Student: Which surface of the target, a bacterial BrnT family toxin, does this 68-residue minibinder cover?

Target sequence: MRYDWDEAKRLSNIEKHGVDFVAAEDFAWDEALVTASRSSDEPRLVALSPIGHRLHVLVFSVETRIVRIISLRKANKREVAFYVSQN

Starting binder: SLYEKMKAEGVNPAQTILTLIENFPTPEVEKEIDEVAANAKSMEELQAGLMALVEKMEKKQEEAEAAQ

The predicted pose of the binder on its target:
């Protein structure tokens, strides 16, 4: 999978969430749950799935053959409970 | 066909999105993915809409080739 991102957003995400976008290389897409999260002005998708042993939330948009990463963080307790409930 | 292969494998919405942008790499498909996702009320609705898009794009590709 090909990823792209704004470098300033990668650095901001590390500062804010402690997660480098490079970790998305290990995102488990085959186990992911997906939703839409914004209006048509700035459409983006949200995927919930493990990186390693920890559930993560990936906010992204799609481009031709590219996943553009907007933010990446560890899931909170409610998101983990939701993921488990979807089996 | 790609549609039938994906249906037989039981792929999820995330896998379907990735397949769409890889196999039909156009701004039209990007926009339609966003529209399907925004309208879906469940993972089942999302997958159904994305698979319909796969079928639509395969049909358009076949029609374009036939017009050659």
């Amino acid at each position: 999978m090909r990823y792209d991102w704004d470098e300033a957003k990668r650095l901001s995400n590390i500062e804010k969430h402690g997660v480098d976008f490079v970790a998305a290389e290990d995102f488990a897409w085959d186990e992911a749950l997906v939703t839409a999260s914004r209006s048509s002005d700035e459409p983006r998708l949200v995927a919930l799935s493990p990186i390693g042993h920890r559930l993560h939330v990936l906010v992204f948009s799609v481009e031709t053959r590219i996943v553009r990463i907007i933010s990446l963080r560890k899931a909170n307790k409610r998101e983990v409970a939701f993921y488990v409930s979807q089996n | 066909s790609l549609y039938e292969k994906m249906k037989a494998e039981g792929v999820n919405p995330a896998q379907t999105i990735l397949t769409l942008i890889e196999n039909f790499p156009t701004p039209e498909v990007e926009k339609e993915i966003d529209e399907v996702a925004a309208n879906a009320k469940s993972m089942e609705e999302l997958q159904a809409g994305l698979m319909a898009l796969v079928e639509k794009m395969e049909k358009k590709q076949e029609e374009a080739e036939a017009a050659q």

Tutor: It covers the target's helical Trp29 and Asp30, strand residues including Leu33, Val34 and Val62, and the loop carrying Thr64 and Arg65. Binder helix 2 reaches from Trp29 to that loop, helix 3 lies against Val62, and helix 4 meets Leu33 and Val34. Every structure and outcome here is a computed prediction, with no laboratory measurement behind it.

Student: In the first trial, does N12S/A37V hold the target more firmly than the starting design does?

Tutor: No, far less firmly, by prediction. Binder Asn12 starts out hydrogen-bonded to the backbone of target Trp29 and Asp30, while binder Ala37, in helix 3, grazes target Ala36 and Leu45. The variant has no reliable placement, and this trial cannot separate the two mutations.

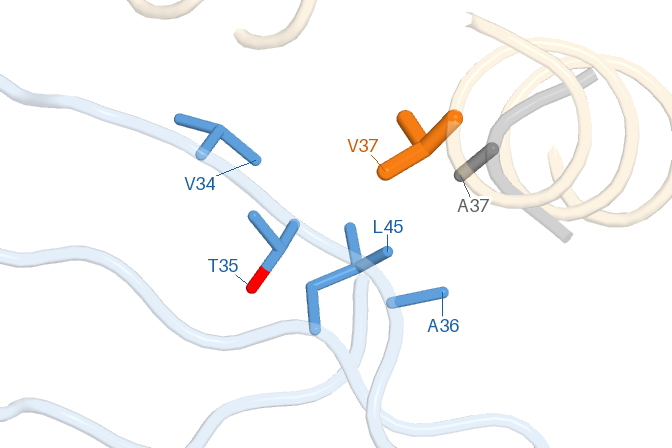
A37V beside target Val34, Thr35, Ala36 and Leu45, with the old side chain gray, the new one orange and target residues blue. Each close-up shows one of several predicted models, with close polar atoms joined by dashes; the text goes by what most predictions agree on, which may be fewer bonds.

Student: Does T19I/A37V make the binder stick better?

Tutor: No, predicted binding stays roughly where it was. Binder position 19 makes no lasting target contact either way. The larger Val37 rests against target Thr35, Ala36 and Leu45, but binder Met43 loses target Leu33 and binder Leu46 loses target Val34. Packing gained in helix 3 may come at the expense of helix 4.

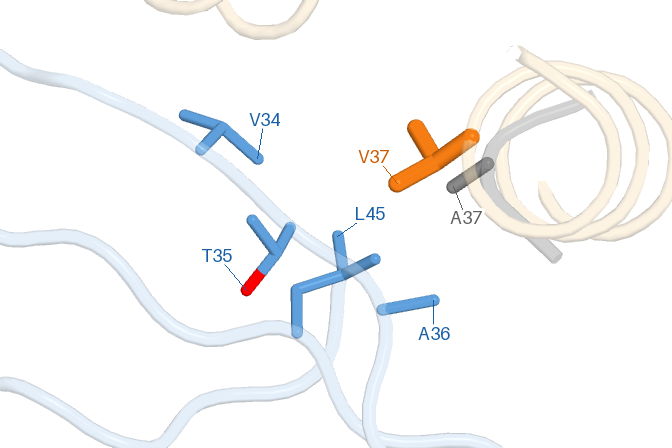
A37V near target Val34, Thr35, Ala36 and Leu45.

Student: Is P25L/A37F going to bind worse?

Tutor: Yes, it is predicted to be far worse. Binder Pro25, in a loop, originally sits against target Thr64 and Arg65, and the variant cannot be placed with confidence. Leucine may loosen that loop, or phenylalanine may crowd the target strands beside binder position 37.

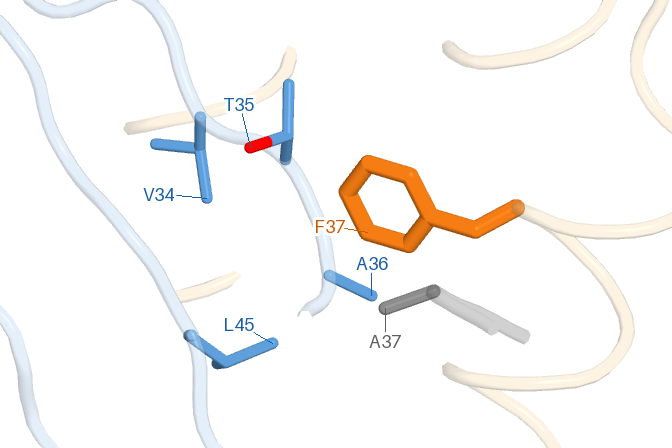
A37F alongside target Val34, Thr35, Ala36 and Leu45.

Student: Compare N12S alone with the starting design: which binds more tightly?

Tutor: The starting design, by a wide computed margin. No dependable bound arrangement emerges for the variant. Serine is shorter than asparagine and may struggle to reproduce its hydrogen bonds to target Trp29 and Asp30. This mutation alone could account for the first trial's result.

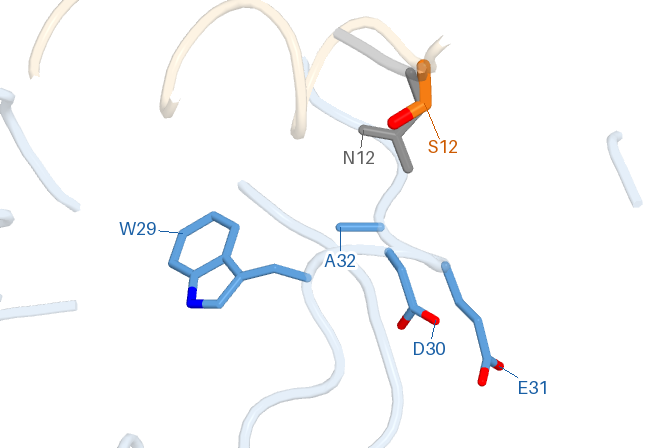
N12S beside target Trp29, Asp30, Glu31 and Ala32.

Student: How is binding affected by T19I alone?

Tutor: Positively, in the prediction, and it is carried forward as the best design so far. Neither threonine nor isoleucine here touches the target steadily, so contacts don't explain the gain. Isoleucine may stabilize binder helix 2. Since T19I/A37V only matches the start, Val37 appears to cancel this benefit despite its extra packing.

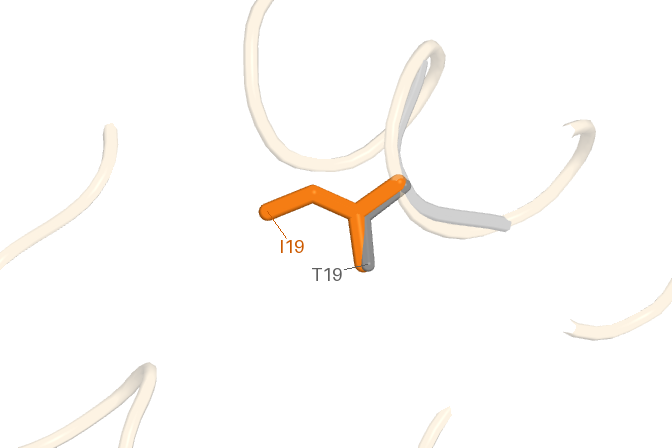
T19I, with no target residue close enough to be drawn.

Student: Would adding K5E/A37V make it bind better or worse?

Tutor: Much worse, as modelled. Binder Lys5, in helix 1, has no stable target contact, and the variant's position is too uncertain to read new ones. The charge reversal might disturb the binder, or valine might fit poorly beside target Ala36 and Leu45.

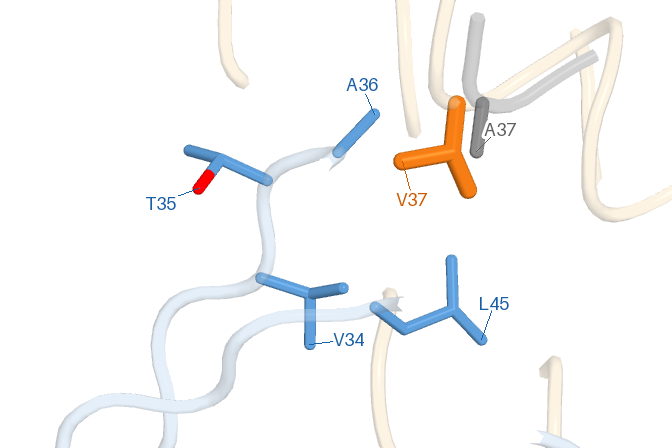
A37V facing target Val34, Thr35, Ala36 and Leu45.

Student: Does E22Q leave the target bound more firmly than the best design so far does?

Tutor: No, the predicted hold is less firm. Binder Glu22, in helix 2, forms a salt bridge with target Arg65. Glutamine still lies against that arginine and gains a hydrogen bond involving the backbone, but it is neutral. The lost charge pairing probably outweighs the new bond.

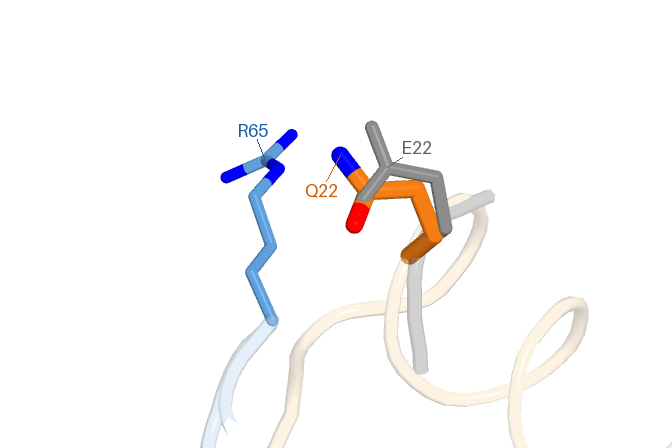
E22Q next to target Arg65.

Student: Does P27H help the binder stick?

Tutor: No, it makes predicted binding worse. Binder Pro27, in helix 3, brushes target Thr64, whereas histidine finds no consistent partner. Binder Thr26 gains contact with target Glu63 and hydrogen bonds to Thr64, but binder Pro25 leaves target Thr64 and Arg65, and binder Glu30 loses its bond to the Thr64 backbone. The proline may matter mostly for positioning its neighbors.

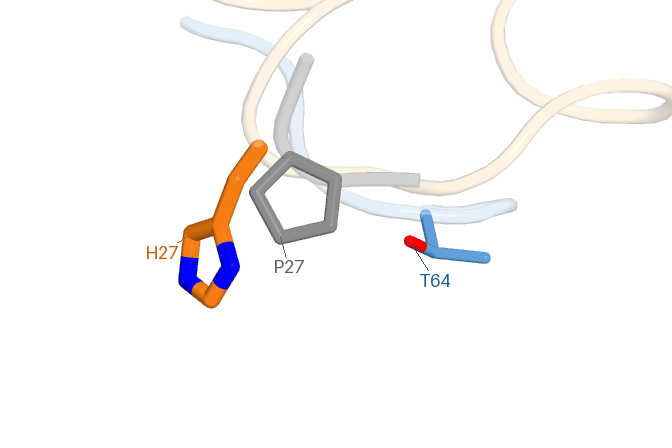
P27H near target Thr64.

Student: Will N12L/I21D bind the target worse?

Tutor: Yes, far worse by prediction, with no trustworthy pose. Binder Ile21, in helix 2, normally nestles against target Val62 and Arg65 and shares a backbone-to-backbone hydrogen bond with Arg65. Aspartate would put charge against the valine, while binder Leu12 lacks asparagine's hydrogen-bonding amide. Either could be responsible.

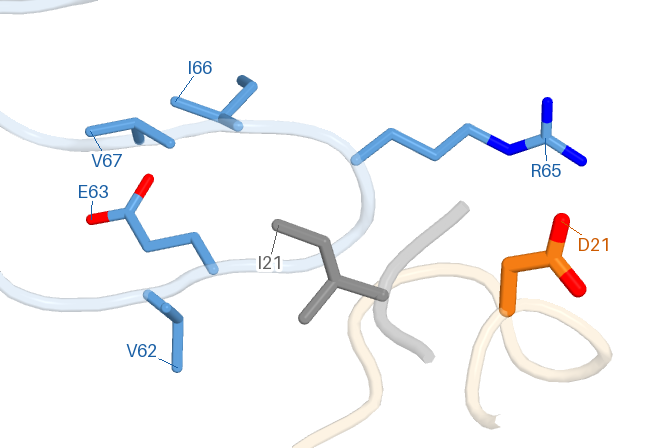
I21D, laid onto the earlier design's pose, near target Val62, Arg65 and Ile66.

Student: Now that Ile19 is present, which binds more tightly, the N12S variant or the best design so far?

Tutor: The best design so far, and the predicted gap is large. Binder Ser12 keeps a hydrogen bond to the backbone of target Trp29 but merely rests against Asp30. Binder Ile33 also loses target Val62, suggesting that a small change here can shift distant packing.

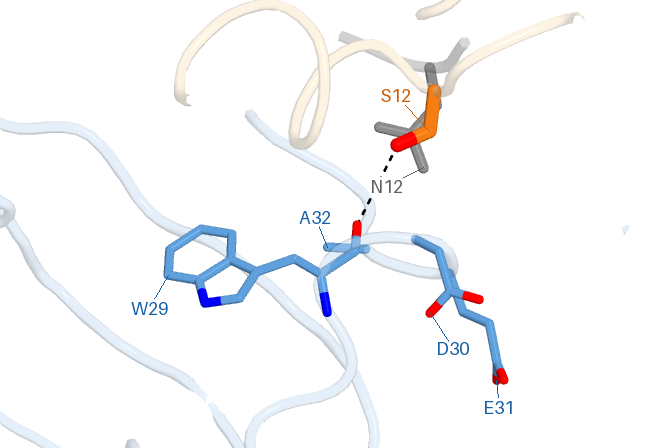
N12S with target Trp29, Asp30, Glu31 and Ala32.

Student: What does P25E do to binding?

Tutor: It sharply weakens predicted binding, leaving the binder's placement unresolved. Glutamate might seem a good partner for target Arg65, but it removes the proline ring that lies against Thr64 and Arg65. Shape and backbone restraint probably count for more here than charge.

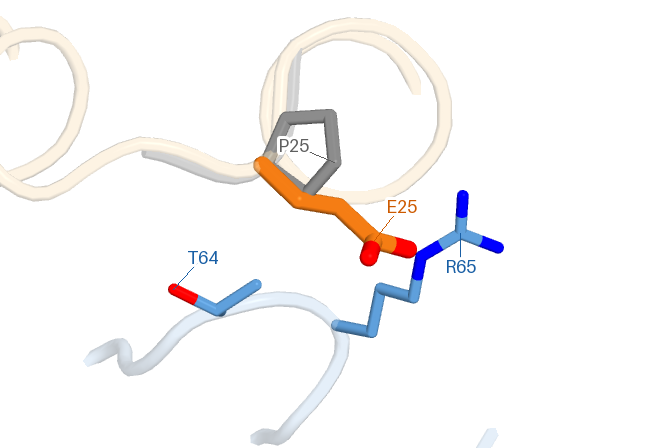
P25E, laid onto the earlier design's pose, beside target Thr64 and Arg65.

Student: Would A14G bind better or worse than the best design so far?

Tutor: Far worse, as computed, and without a convincing bound structure. Binder Ala14 sets its methyl group against target Trp29. Glycine removes that group and makes helix 2 more flexible, so both packing and helix stability could suffer.

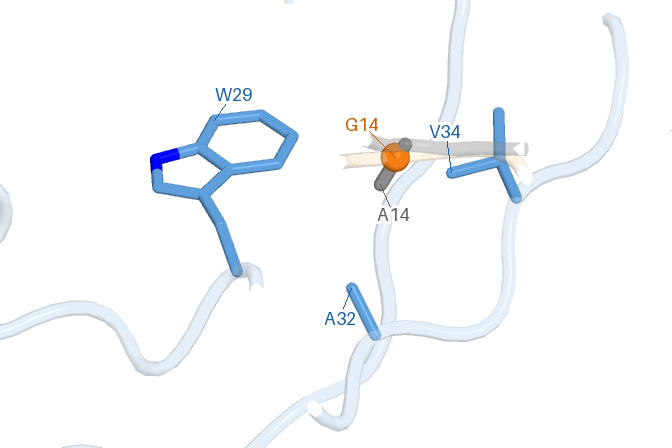
A14G near target Trp29, Ala32 and Val34.

Student: Does A14E/E30Y give a firmer hold?

Tutor: No, a much weaker one is predicted, with no reliable new contacts to inspect. Binder Glu14 would bring charge against target Trp29. In binder helix 3, bulky tyrosine replaces Glu30, which touches target Val62 and Glu63 and hydrogen-bonds to Thr64. Either site might be overcrowded.

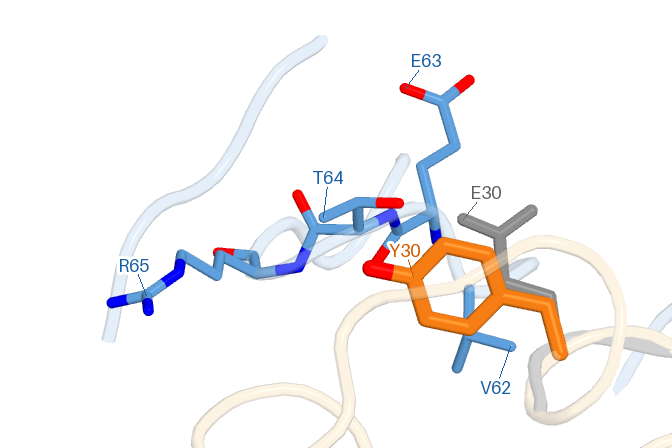
E30Y, laid onto the earlier design's pose, by target Val62, Glu63, Thr64 and Arg65.

Student: Does I17V make the binder stick better?

Tutor: No, modelled binding is far worse and the pose becomes uncertain. Binder Ile17, in helix 2, only skims target Val34, Leu45 and Val62, so its contacts hardly explain so large a loss. Its extra carbon may help fill a hydrophobic space or support the binder's core.

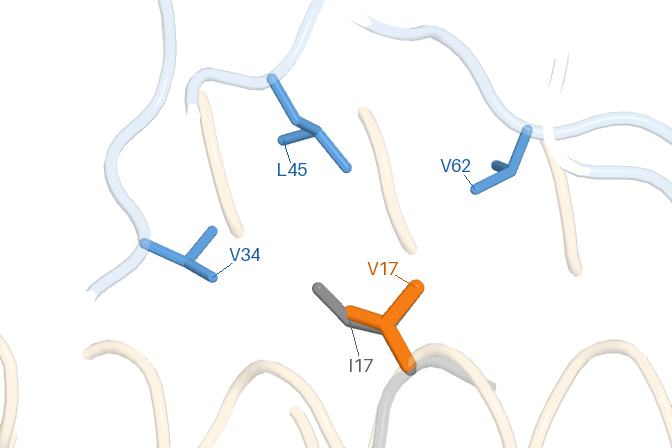
I17V among target Val34, Leu45 and Val62.

Student: Is N12S/E30A going to bind worse?

Tutor: No, it is predicted to bind far better, and both mutations join T19I in the best design so far. Binder Ser12 only brushes target Trp29 and Asp30, without asparagine's hydrogen bonds. Binder Ala30 keeps target Val62 but gives up the contact with Glu63 and the hydrogen bonds to Thr64.

N12S alone does badly in this same background, so the difference points to E30A, although it is never tried with Asn12. Alanine favors helices, and it may spare the binder the cost of burying a negative charge near target Glu63. Hydrogen bonds need not repay that cost.

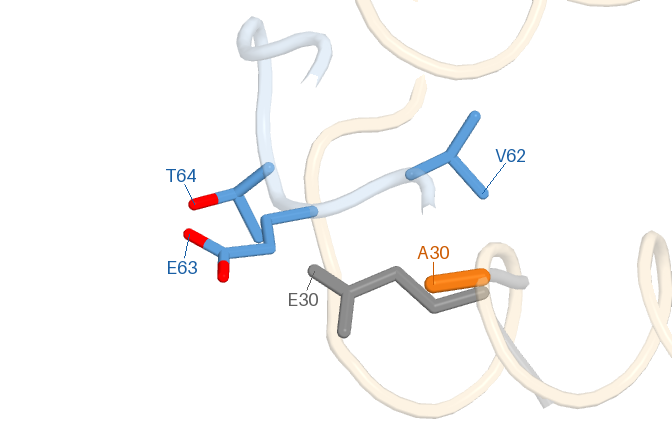
E30A beside target Val62, Glu63 and Thr64.

Student: Between E22D/I33W and this updated design, which binds more tightly?

Tutor: The best design so far, by a large predicted margin. The variant has no well-defined position on the target. The shorter binder Asp22 may strain the salt bridge to target Arg65, and tryptophan may be too large where binder Ile33, in helix 3, meets target Val62. Their effects cannot be separated.

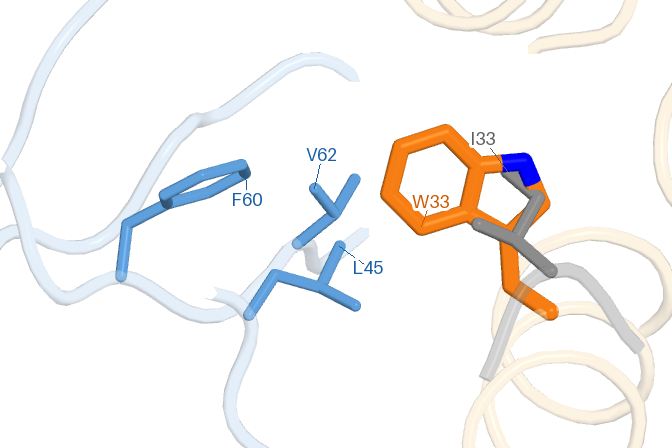
I33W near target Leu45, Phe60 and Val62.

Student: How does S12Y/A14Y affect binding?

Tutor: Very negatively, in the prediction, and no credible pose remains. Binder Ser12 lightly touches target Trp29 and Asp30, while binder Ala14 sits directly against Trp29. There may be too little room for aromatic rings at one or both positions.

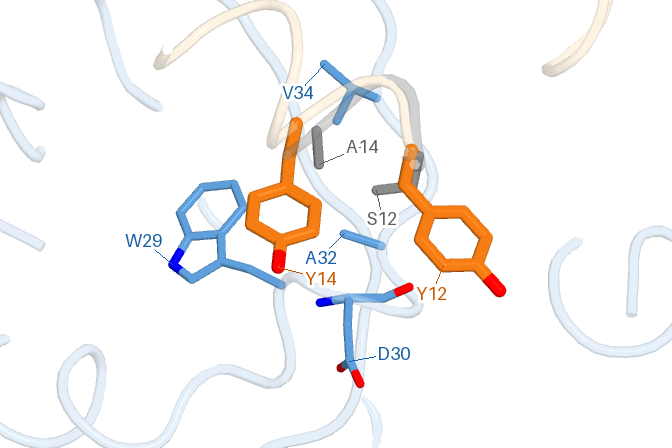
S12Y and A14Y near target Trp29, Asp30, Ala32 and Val34.

Student: Would P25T bind better or worse than the best design so far?

Tutor: Far worse, by prediction. Binder Thr25 still rests on target Thor64's side of the loop, touching Thr64 and adding a backbone hydrogen bond with it, but loses proline's contact with Arg65. As with leucine and glutamate here, the missing ring may leave the binder's loop less well shaped for the target.

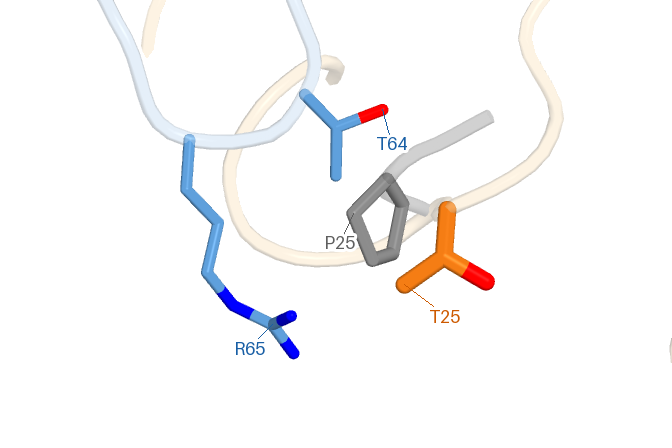
P25T beside target Thr64 and Arg65.

Student: Which design is best overall?

Tutor: The one carrying T19I/N12S/E30A. It is predicted to bind far better than the start, and its interface is modelled with confidence.

Final binder: SLYEKMKAEGVSPAQTILILIENFPTPEVAKEIDEVAANAKSMEELQAGLMALVEKMEKKQEEAEAAQ

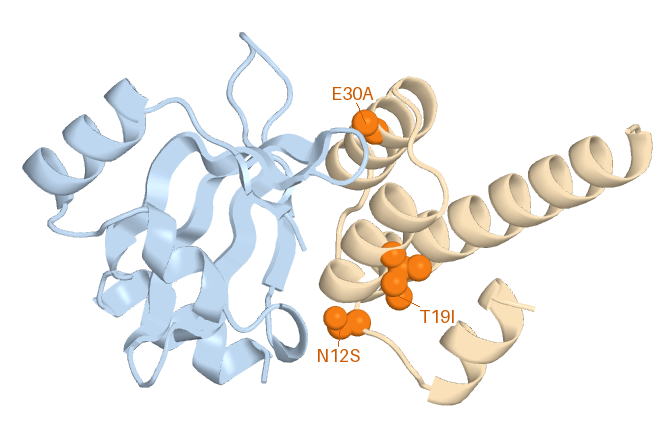
The whole final complex, with the target pale blue, the binder pale orange and the side chains changed by T19I/N12S/E30A as orange spheres.

Student: So what does this target want from a binder?

Tutor: The predictions favor close, mostly nonpolar packing. On helix 2, small Ala14 and aliphatic Leu18 cover target Trp29, binder Gln15 meets target Asp30, and binder Ile21 lies against target Val62, Arg65 and Ile66, with a backbone hydrogen bond to Arg65. That arginine is also served by a negatively charged binder Glu22 and a rigid Pro25. On helix 3, Ala30 and Ile33 cover target Val62, while binder Asp34 meets target Pro43. On helix 4, hydrophobic Met43 and Leu46 cover target Val34.

The predictions also favor keeping binder Ile17, Ile19 and Pro27, despite little or no target contact, and a small Ala37. They argue against glycine at binder position 14, neutralizing Glu22, replacing Pro25, and using Ser12 while Glu30 remains. Bulky or charged replacements at the nonpolar contacts look unfavorable too, though that evidence comes from paired mutations. Beside target Val62 and Glu63, they favor a small nonpolar side chain, even at the price of hydrogen bonds.